Interviewer: The target is a GNAT-family N-acetylglutamate synthase from Lishizhenia: MNLKNVLFFEAKHIGKPGMIREFHVKDTTPLLELFDANTPKYFHPEEKEDLKHYLENEVENYFVYTFENGLVAAGGINYKPEEHTAILSWDIVHPEFQGKGIGSELVKHRLHFIAQQRIYSRCIVRTSQLVYPFYLKHNFKLISKHPDFWAKGYDMYYMKLIFES

The starting nanobody, numbered sequentially rather than by an antibody scheme, is: QVQLQESGGGLVQAGGSLRLSCAASGSVSRIYDMGWYRQAPGKQRELVAHSTRNGGTHYADSVKGRFTISRDNAKNTVYLQMNSLKPEDTAVYYCNAEKERRDFGKLPYWGQGTQVTVSS

In silico complex, binder last:
């Protein structure tokens, strides 16, 4: 049993838990800094403009995780209702806060949020060769791998979760 | 930043041909989809033809068999060969390019447009 599988239990032992809230436009600069902290390991630097455009124009539901007045993680949902499909969008966890269950809390929050809408039969994510094991733990299945899709050395792993009901 | 420059528009008689070109410059990595839209006076902008980097194509029904989209990935350039032109093809033709993002969204870029006028 690791820390992320007992987040609520371990949060009781570590002190105040973090808080998930909706994104606000004032979070844009802190989020771009969060992107920089994960770059170049997880993202190619050119993708910063993609994130900026997303935050300014394409947010549907985007959540931030705060801890001690700092923004330490984020992740959102975009929708294709005509395909009964939800998409996990722009999952980012600050390197100093990785491995602490924060990413899992954000995924669980969003999967619950999606399921309660009762519109979507599946959830998809396009992630990387470095991160896909995390989504496997959340019952996503790996469907396909696309080498160098984002840039040389940055593969895309297409993953899908089917909702039961 | 991606910049799109169209060329090749003009005035042509019905039954004639034109070839449009659109070159993408700037940060052109991950542009997988390029295409052409058009807007006639008093109408909404509509898709004409679309090309993926892997050679997939799609055409509006009104232009199938008359227009051919093609692409030079090394030059980041898309072409539209327009044959058997009709007065109904008169419009401003816009180049579109879409950059892939991790959220399945596309980051769209548009050219300034090039006029095509087909006289009877």
């Amino acid at each position: 049993m690791n820390l992320k599988n007992v987040l609520f239990f371990e949060a009781k032992h570590i002190g105040k838990p973090g808080m998930i809230r909706e994104f606000h436009v004032k979070d844009t600069t802190p989020l771009l800094e969060l992107f920089d902290a994960n770059t170049p390991k997880y993202f190619h630097p050119e993708e910063k403009e993609d994130l900026k455009h997303y935050l300014e124009n394409e947010v549907e539901n985007y959540f931030v995780y705060t801890f001690e007045n700092g923004l330490v993680a984020a992740g959102g949902i975009n929708y294709k209702p005509e395909e009964h499909t939800a998409i996990l969008s722009w999952d980012i966890v600050h390197p100093e806060f990785q491995g602490k269950g924060i990413g899992s809390e954000l995924v669980k929050h969003r999967l619950h949020f999606i399921a309660q809408q009762r519109i979507y039969s599946r959830c998809i994510v396009r992630t990387s060769q470095l991160v896909y094991p995390f989504y496997l733990k959340h019952n996503f299945k790996l469907i396909s791998k696309h080498p160098d899709f984002w840039a040389k050395g940055y593969d895309m792993y297409y993953m899908k979760l089917i909702f039961e009901s | 930043q991606v910049q799109l420059q169209e060329s090749g528009g003009g005035l042509v008689q019905a039954g004639g041909s034109l070839r449009l070109s659109c070159a993408a410059s700037g940060s052109v990595s991950r542009i997988y989809d390029m295409g052409w839209y058009r807007q006639a006076p008093g109408k909404q902008r509509e898709l004409v033809a679309h090309s993926t980097r892997n050679g997939g194509t799609h055409y509006a029904d009104s232009v199938k068999g008359r227009f051919t989209i093609s692409r030079d990935n090394a030059k980041n350039t898309v072409y539209l060969q327009m044959n058997s032109l009709k007065p109904e093809d008169t419009a401003v033709y816009y180049c579109n390019a879409e950059k892939e993002r991790r959220d399945f969204g596309k980051l769209p870029y548009w050219g300034q447009g090039t006029q095509v006028t087909v006289s009877s």

Designer: Every structure and effect we discuss comes from prediction, not measurement.

Interviewer: Does Arg102Lys, in the binder's CDR3, make the modelled association with the target less stable?

Designer: The starting design has no reliable placement on the target, so Arg102's partners are unknown. Yes, predicted association becomes less stable. The mutant can't be placed either, so contacts offer no explanation.

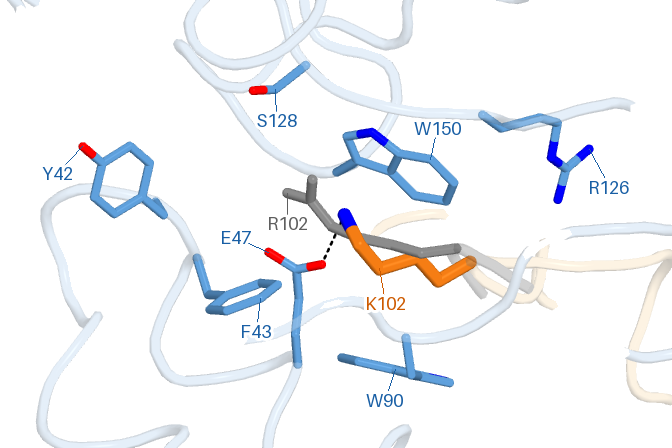
Arg102Lys is shown with the old side chain gray, the new one orange, and target residues including Phe43, Glu47 and Trp90 blue. Dashes in these pictures mark polar contacts in a single prediction; the description keeps to bonds found in a majority of the models.

Interviewer: Could you tell me whether Arg102Tyr improves predicted affinity instead?

Designer: No, predicted affinity drops. With an aromatic ring replacing the charge, the binding mode remains uncertain, and Arg102 stays.

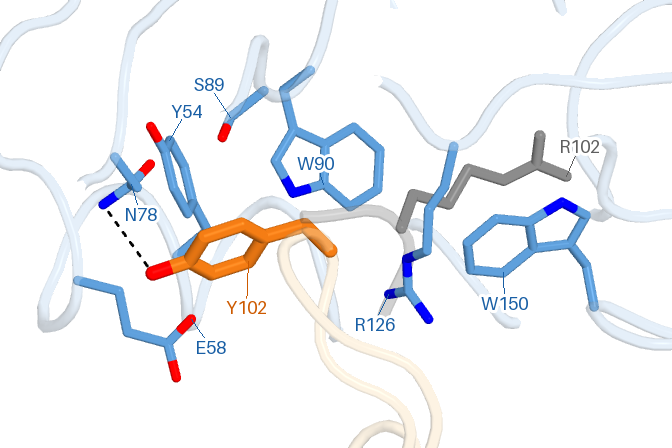
Arg102Tyr appears with target Tyr54, Trp90 and Arg126.

Interviewer: Is Lys99Met/Phe104Leu, also in CDR3, neutral as far as computed binding goes?

Designer: No, it's predicted to be detrimental. Neither position has trustworthy contacts before or after, so I can't say why. The starting design remains the running best.

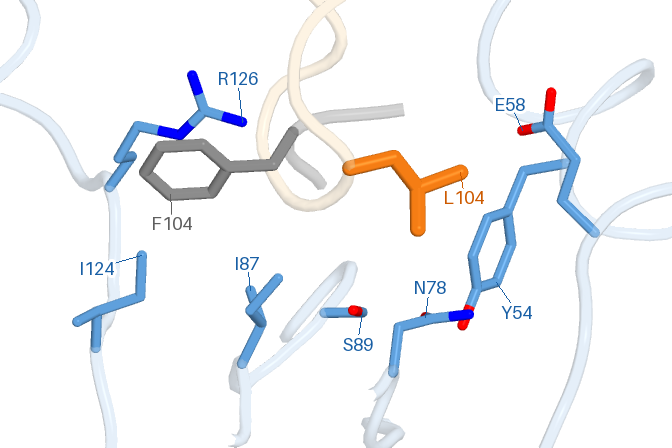
Phe104Leu appears with target Tyr54, Asn78 and Ile87.

Interviewer: Binder Asp103 has no established partners either. Is Asp103Pro expected to destabilize the association?

Designer: No, modelled association becomes more stable, making this the running best. The binder now has a defined position, with Pro103 against target Tyr54, Asn78 and Ser89 and its backbone hydrogen-bonded to target Arg126. Proline may stiffen the loop while sparing it the cost of burying a charge.

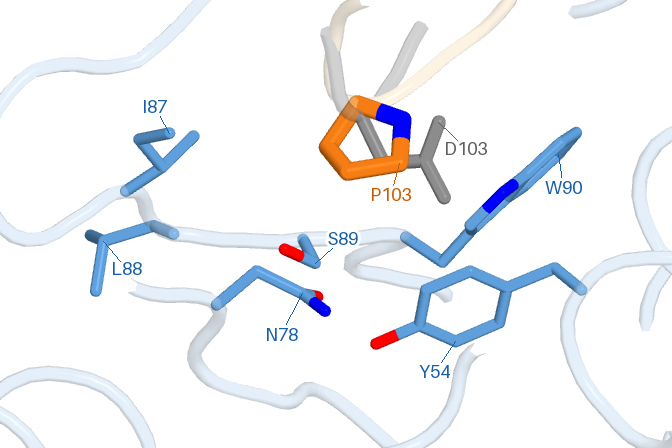
Asp103Pro is drawn with target Tyr54, Asn78 and Ser89.

Interviewer: In CDR1, Val28 only grazes target Glu46. Does Val28Thr improve computed affinity?

Designer: No, predicted affinity is steady, and the change isn't kept. Thr28 makes no lasting contact, which suggests a peripheral position. Binder Lys99 loses its salt bridge to target Asp50 at no evident cost.

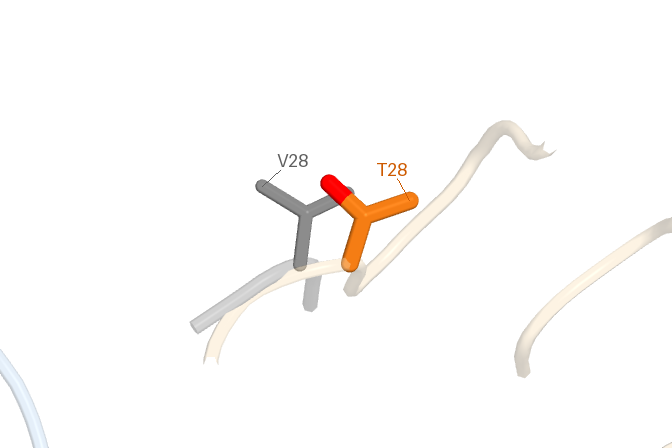
Val28Thr is shown with no target residue near enough to draw.

Interviewer: Binder Tyr32 has no regular partner, while Phe104 rests on target Lys80 and Ile87. Is Tyr32Asn/Phe104Trp neutral?

Designer: No, it's predicted to be beneficial, and both changes carry forward. Trp104 keeps those partners and adds target Asn78, Tyr79 and Ile124, while Asn32 brushes target Asp148 and Phe149. Binder Arg30 also shifts from target Trp150 to Glu46 and Glu47. The larger ring plausibly covers the target's strands better, though neither change is tested alone.

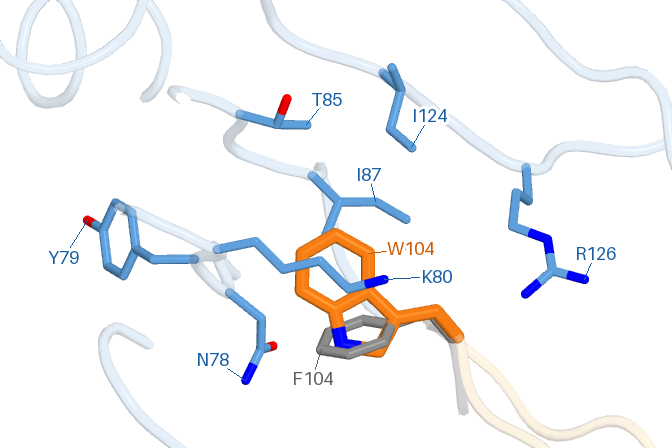
Phe104Trp appears with target Asn78, Tyr79, Lys80, Ile87 and Ile124.

Interviewer: In CDR3, Glu100 forms a salt bridge with target Arg126 and lies against Phe149 and Trp150. Does Glu100Pro make the predicted association less stable?

Designer: No, computed association becomes far more stable, and this is the new running best. Pro100 gives up the salt bridge but keeps both aromatic partners, and binder Arg30 gains a bridge to target Glu47. A rigid, nonpolar ring probably suits that aromatic patch better than a carboxylate, and may help shape the loop before it binds.

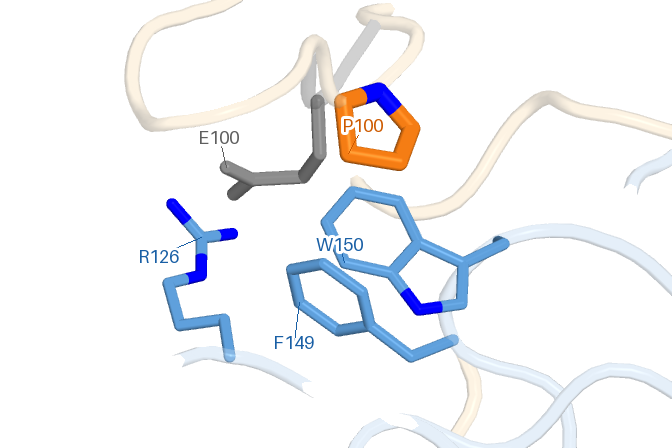
Glu100Pro is drawn with target Arg126, Phe149 and Trp150.

Interviewer: Binder Arg102 now touches target Phe43, Trp90 and Trp150, pairs with Glu47, and makes a backbone hydrogen bond to Trp90. Does Arg102Pro improve modelled affinity?

Designer: No, predicted affinity drops, so Arg102 stays. Pro102 retains only the packing against the two tryptophans. Proline has neither a positive charge nor a backbone NH, which likely explains the lost salt bridge and hydrogen bond.

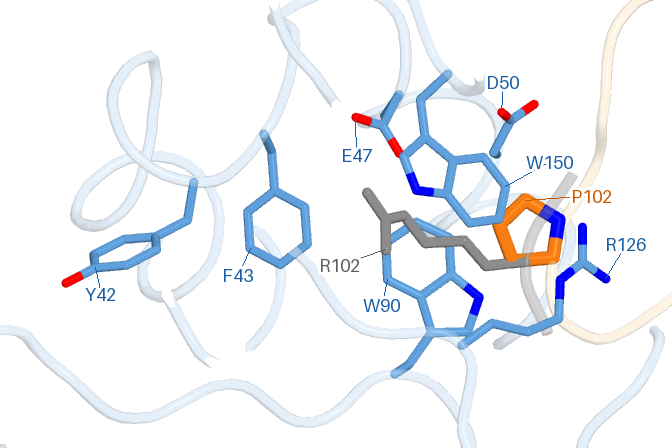
Arg102Pro appears with target Phe43, Glu47, Trp90 and Trp150.

Interviewer: Is Val28Thr/Asp33Leu/Lys99Ile/Pro108Glu neutral? Of those binder residues, only Lys99 engages the target, through a salt bridge to Glu46.

Designer: No, it's predicted to be beneficial, and all four changes are kept. Yet none of the new residues holds a target contact. Binder Arg101 gains packing against target Asp50, but binder Arg30 loses its bridge to Glu47, and both it and Asn32 lose hydrogen bonds to the target backbone. The contacts don't explain this gain.

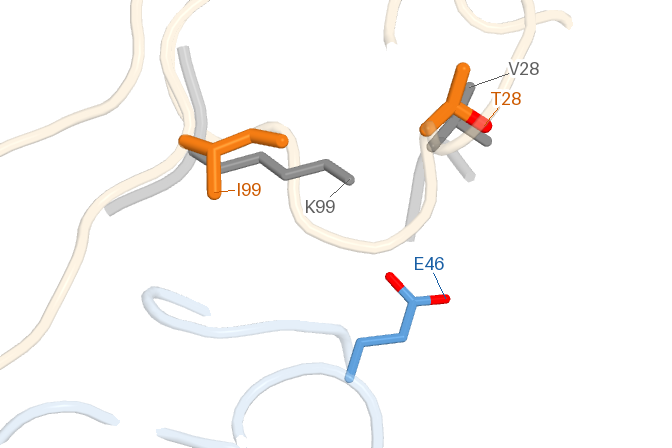
Lys99Ile and Val28Thr are shown with target Glu46.

Interviewer: With binder Arg102 still held by target Glu47 and the aromatic cluster, does Arg102Lys destabilize this version of the modelled complex?

Designer: No, predicted stability is about the same, and the running best keeps arginine. Lys102 loses target Phe43 but preserves the salt bridge, the backbone hydrogen bond and both tryptophan contacts, while a few polar contacts appear elsewhere. Either long, positive side chain seems adequate here, although lysine fares worse in the starting design.

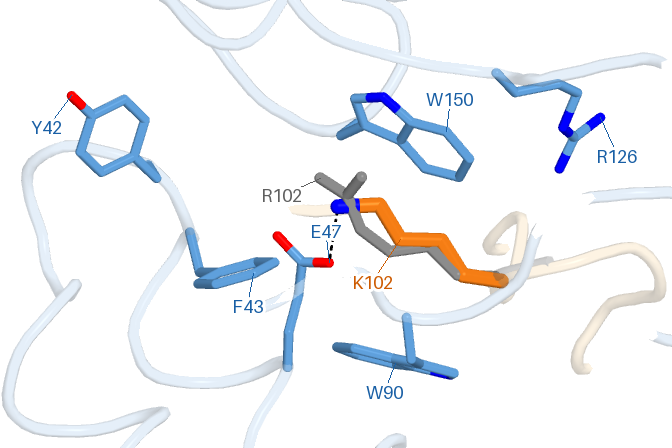
Arg102Lys is drawn with target Phe43, Glu47, Trp90 and Trp150.

Interviewer: Could you tell me whether Arg30Tyr/Asn54Lys/Arg102Lys/Pro103Leu improves computed affinity?

Designer: Beforehand, binder Arg30 touches target Glu46 and Glu47 and pairs with Asp50, Asn54 in CDR2 meets target Pro147, and Arg102 and Pro103 sit by target Trp90 and Tyr54 respectively. No, predicted affinity drops sharply, and the mutant is set aside. It has no dependable binding mode. Since Lys102 alone is tolerated, I suspect the other changes, perhaps through lost rigidity at 103 or lost charge at 30.

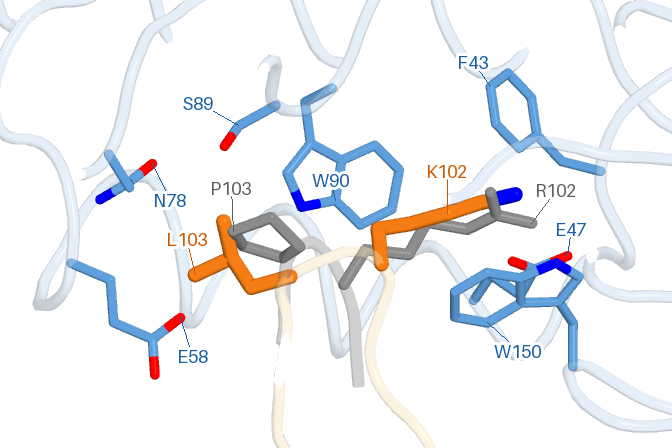
Pro103Leu and Arg102Lys appear with target Glu47, Asn78 and Trp90.

Interviewer: Is Ser29Thr/Pro100Tyr/Arg102Ala/Pro103Ser neutral? Binder Ser29 hydrogen-bonds to target Glu46, and the other three all lie against target aromatics.

Designer: No, it's predicted to be severely detrimental, and nothing is kept. The binder can no longer be placed reliably. Removing both prolines and the charge at 102 may loosen CDR3 and unanchor it, though their shares can't be separated.

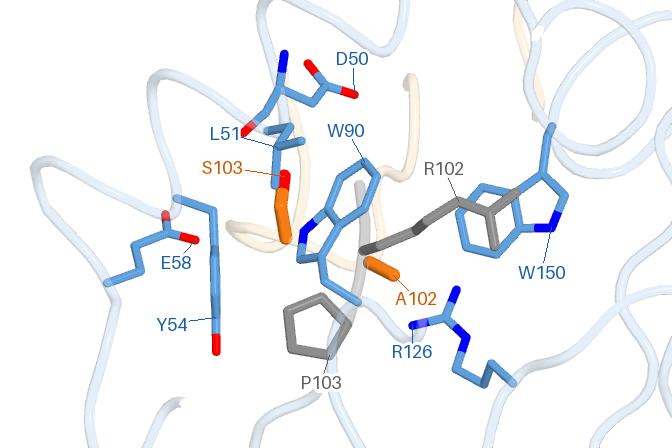
Pro103Ser and Arg102Ala, with the mutant laid onto the earlier design's pose, appear with target Tyr54, Trp90 and Arg126.

Interviewer: Does Arg30Lys/Asn54Ser/Gly56Asp/Leu107Ile make the predicted association less stable? Binder Arg30 faces the target's acidic helix and Asn54 its Pro147, while Gly56 and Leu107 have no consistent partners.

Designer: No, modelled association becomes more stable, and all four changes join the running best. Lys30 keeps the bridge to target Asp50 and the packing against Glu46, leaves Glu47, and adds a hydrogen bond to the Glu46 backbone. Ser54 still meets Pro147, and the other two remain unengaged. Lysine may fit that helix better, but no mutant isolates it.

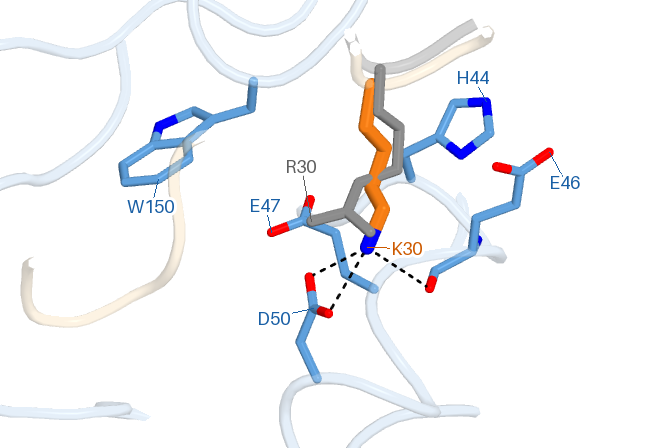
Arg30Lys is drawn with target Glu46, Glu47 and Asp50.

Interviewer: Does Ser27Glu/Ser29Tyr/Lys30Tyr/Arg53Asn improve the expected affinity?

Designer: Beforehand, the three CDR1 residues gather around target Glu46, Ser27 only loosely, while Arg53 in CDR2 hydrogen-bonds to the target's Asp148 backbone and lies along Ala151 and Lys152. No, predicted affinity drops, so the running best stands. Tyr29 rests against target His44 and Glu46 without the hydrogen bond, Tyr30 moves to the target loop around Asp148, and Asn53 disengages. Binder Arg102 also loses its hydrogen bond to target Trp90. The new contacts apparently can't repay the polar ones lost.

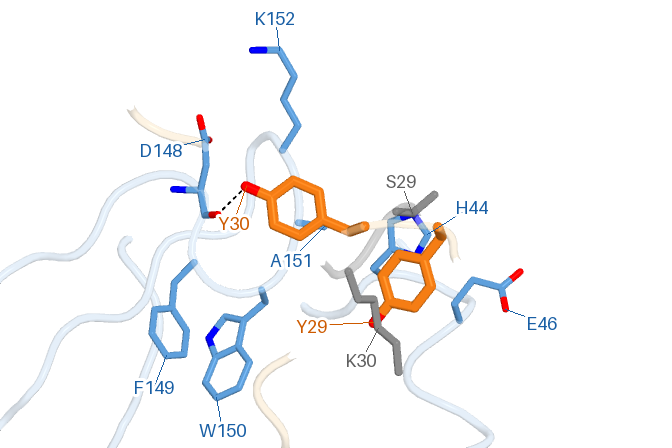
Lys30Tyr and Ser29Tyr appear with target His44, Glu46, Asp148 and Trp150.

Interviewer: Binder Pro100 sits on target Phe149 and Trp150, and Trp104 covers the strands around target Ile87. Is Pro100Ile/Trp104Glu neutral?

Designer: No, it's predicted to be strongly detrimental, and it isn't kept. Ile100 retains both aromatic partners. Glu104 makes a backbone hydrogen bond to target Arg126, but loses tryptophan's packing and lies near target Glu58. Lost coverage and charge repulsion are likely causes, though removing the proline may contribute too.

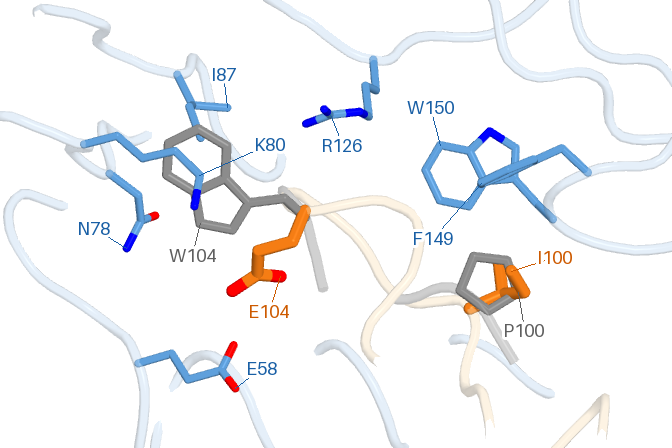
Trp104Glu and Pro100Ile are shown with target Glu58, Ile87, Phe149 and Trp150.

Interviewer: Pro100Asp/Arg102Tyr/Pro103His/Trp104Leu replaces the CDR3 residues covering the target's aromatic patch and strands. Is it predicted to destabilize the association?

Designer: Yes, computed association becomes far less stable, and the running best is unchanged. No credible arrangement emerges, so I can only infer that losing the loop's rigidity, a positive charge and the broad ring together is too much.

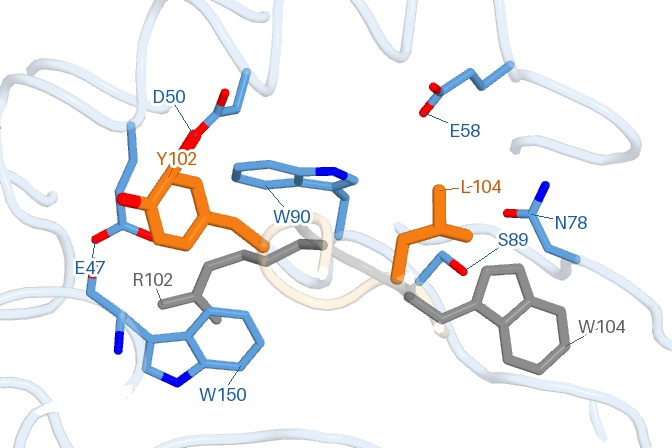
Arg102Tyr and Trp104Leu appear with target Glu47, Asn78 and Trp90.

Interviewer: Could you tell me whether Ser27His/Ser29Ala/Arg102Glu/Pro103Ile improves modelled affinity? The binder's serines lie by target Glu46, Arg102 pairs with target Glu47, and Pro103 nestles against target Tyr54 and the strands.

Designer: No, predicted affinity drops steeply. His27 and Ala29 only skim the target, and Ile103 keeps most of proline's contacts. Glu102 still touches target Trp90, but loses the other aromatic partners and puts a negative charge beside Glu47. Turning attraction into repulsion is a plausible cause, though it isn't isolated.

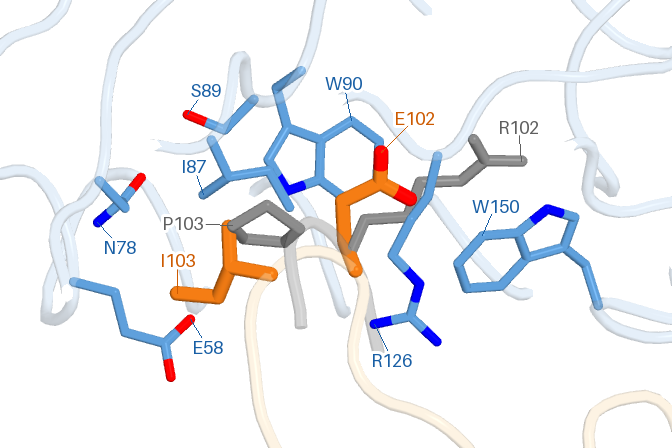
Pro103Ile and Arg102Glu are drawn with target Glu47, Glu58, Asn78 and Trp90.

Interviewer: Which design comes out best overall?

Designer: The one carrying Val28Thr/Arg30Lys/Tyr32Asn/Asp33Leu/Asn54Ser/Gly56Asp/Lys99Ile/Glu100Pro/Asp103Pro/Phe104Trp/Leu107Ile/Pro108Glu. It has a confidently modelled interface and is predicted to bind far better than the start. Its sequence is: QVQLQESGGGLVQAGGSLRLSCAASGSTSKINLMGWYRQAPGKQRELVAHSTRSGDTHYADSVKGRFTISRDNAKNTVYLQMNSLKPEDTAVYYCNAEIPRRPWGKIEYWGQGTQVTVSS

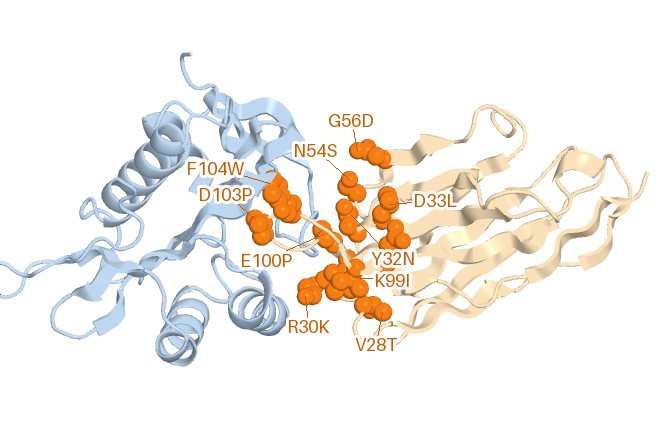
The whole final complex shows the target in pale blue and the binder in pale orange, with side chains that differ from the start as orange spheres.

Interviewer: What does this target want from a binder?

Designer: The predictions favor an interface built around binder positions 100 to 104. Prolines at 100 and 103 each help as single changes, the first against target Phe149 and Trp150, the second against Tyr54 and the neighboring strands. Binder Arg101 engages target His53 and Glu58, though it is never varied. Position 102 suits a long, positive side chain that reaches target Glu47 among the aromatics, and 104 appears to suit a broad ring over target Ile87 and Ile124.

Around that core, on evidence from combined changes only, the predictions favor a small hydrogen-bonding residue at 29 for target Glu46, a positive one at 30 for target Asp50, and arginine at 53 along the target's Asp148 loop. They disfavor proline at 102, acidic residues at 102 or 104 near the target's glutamates, and replacing several of the core CDR3 residues at once.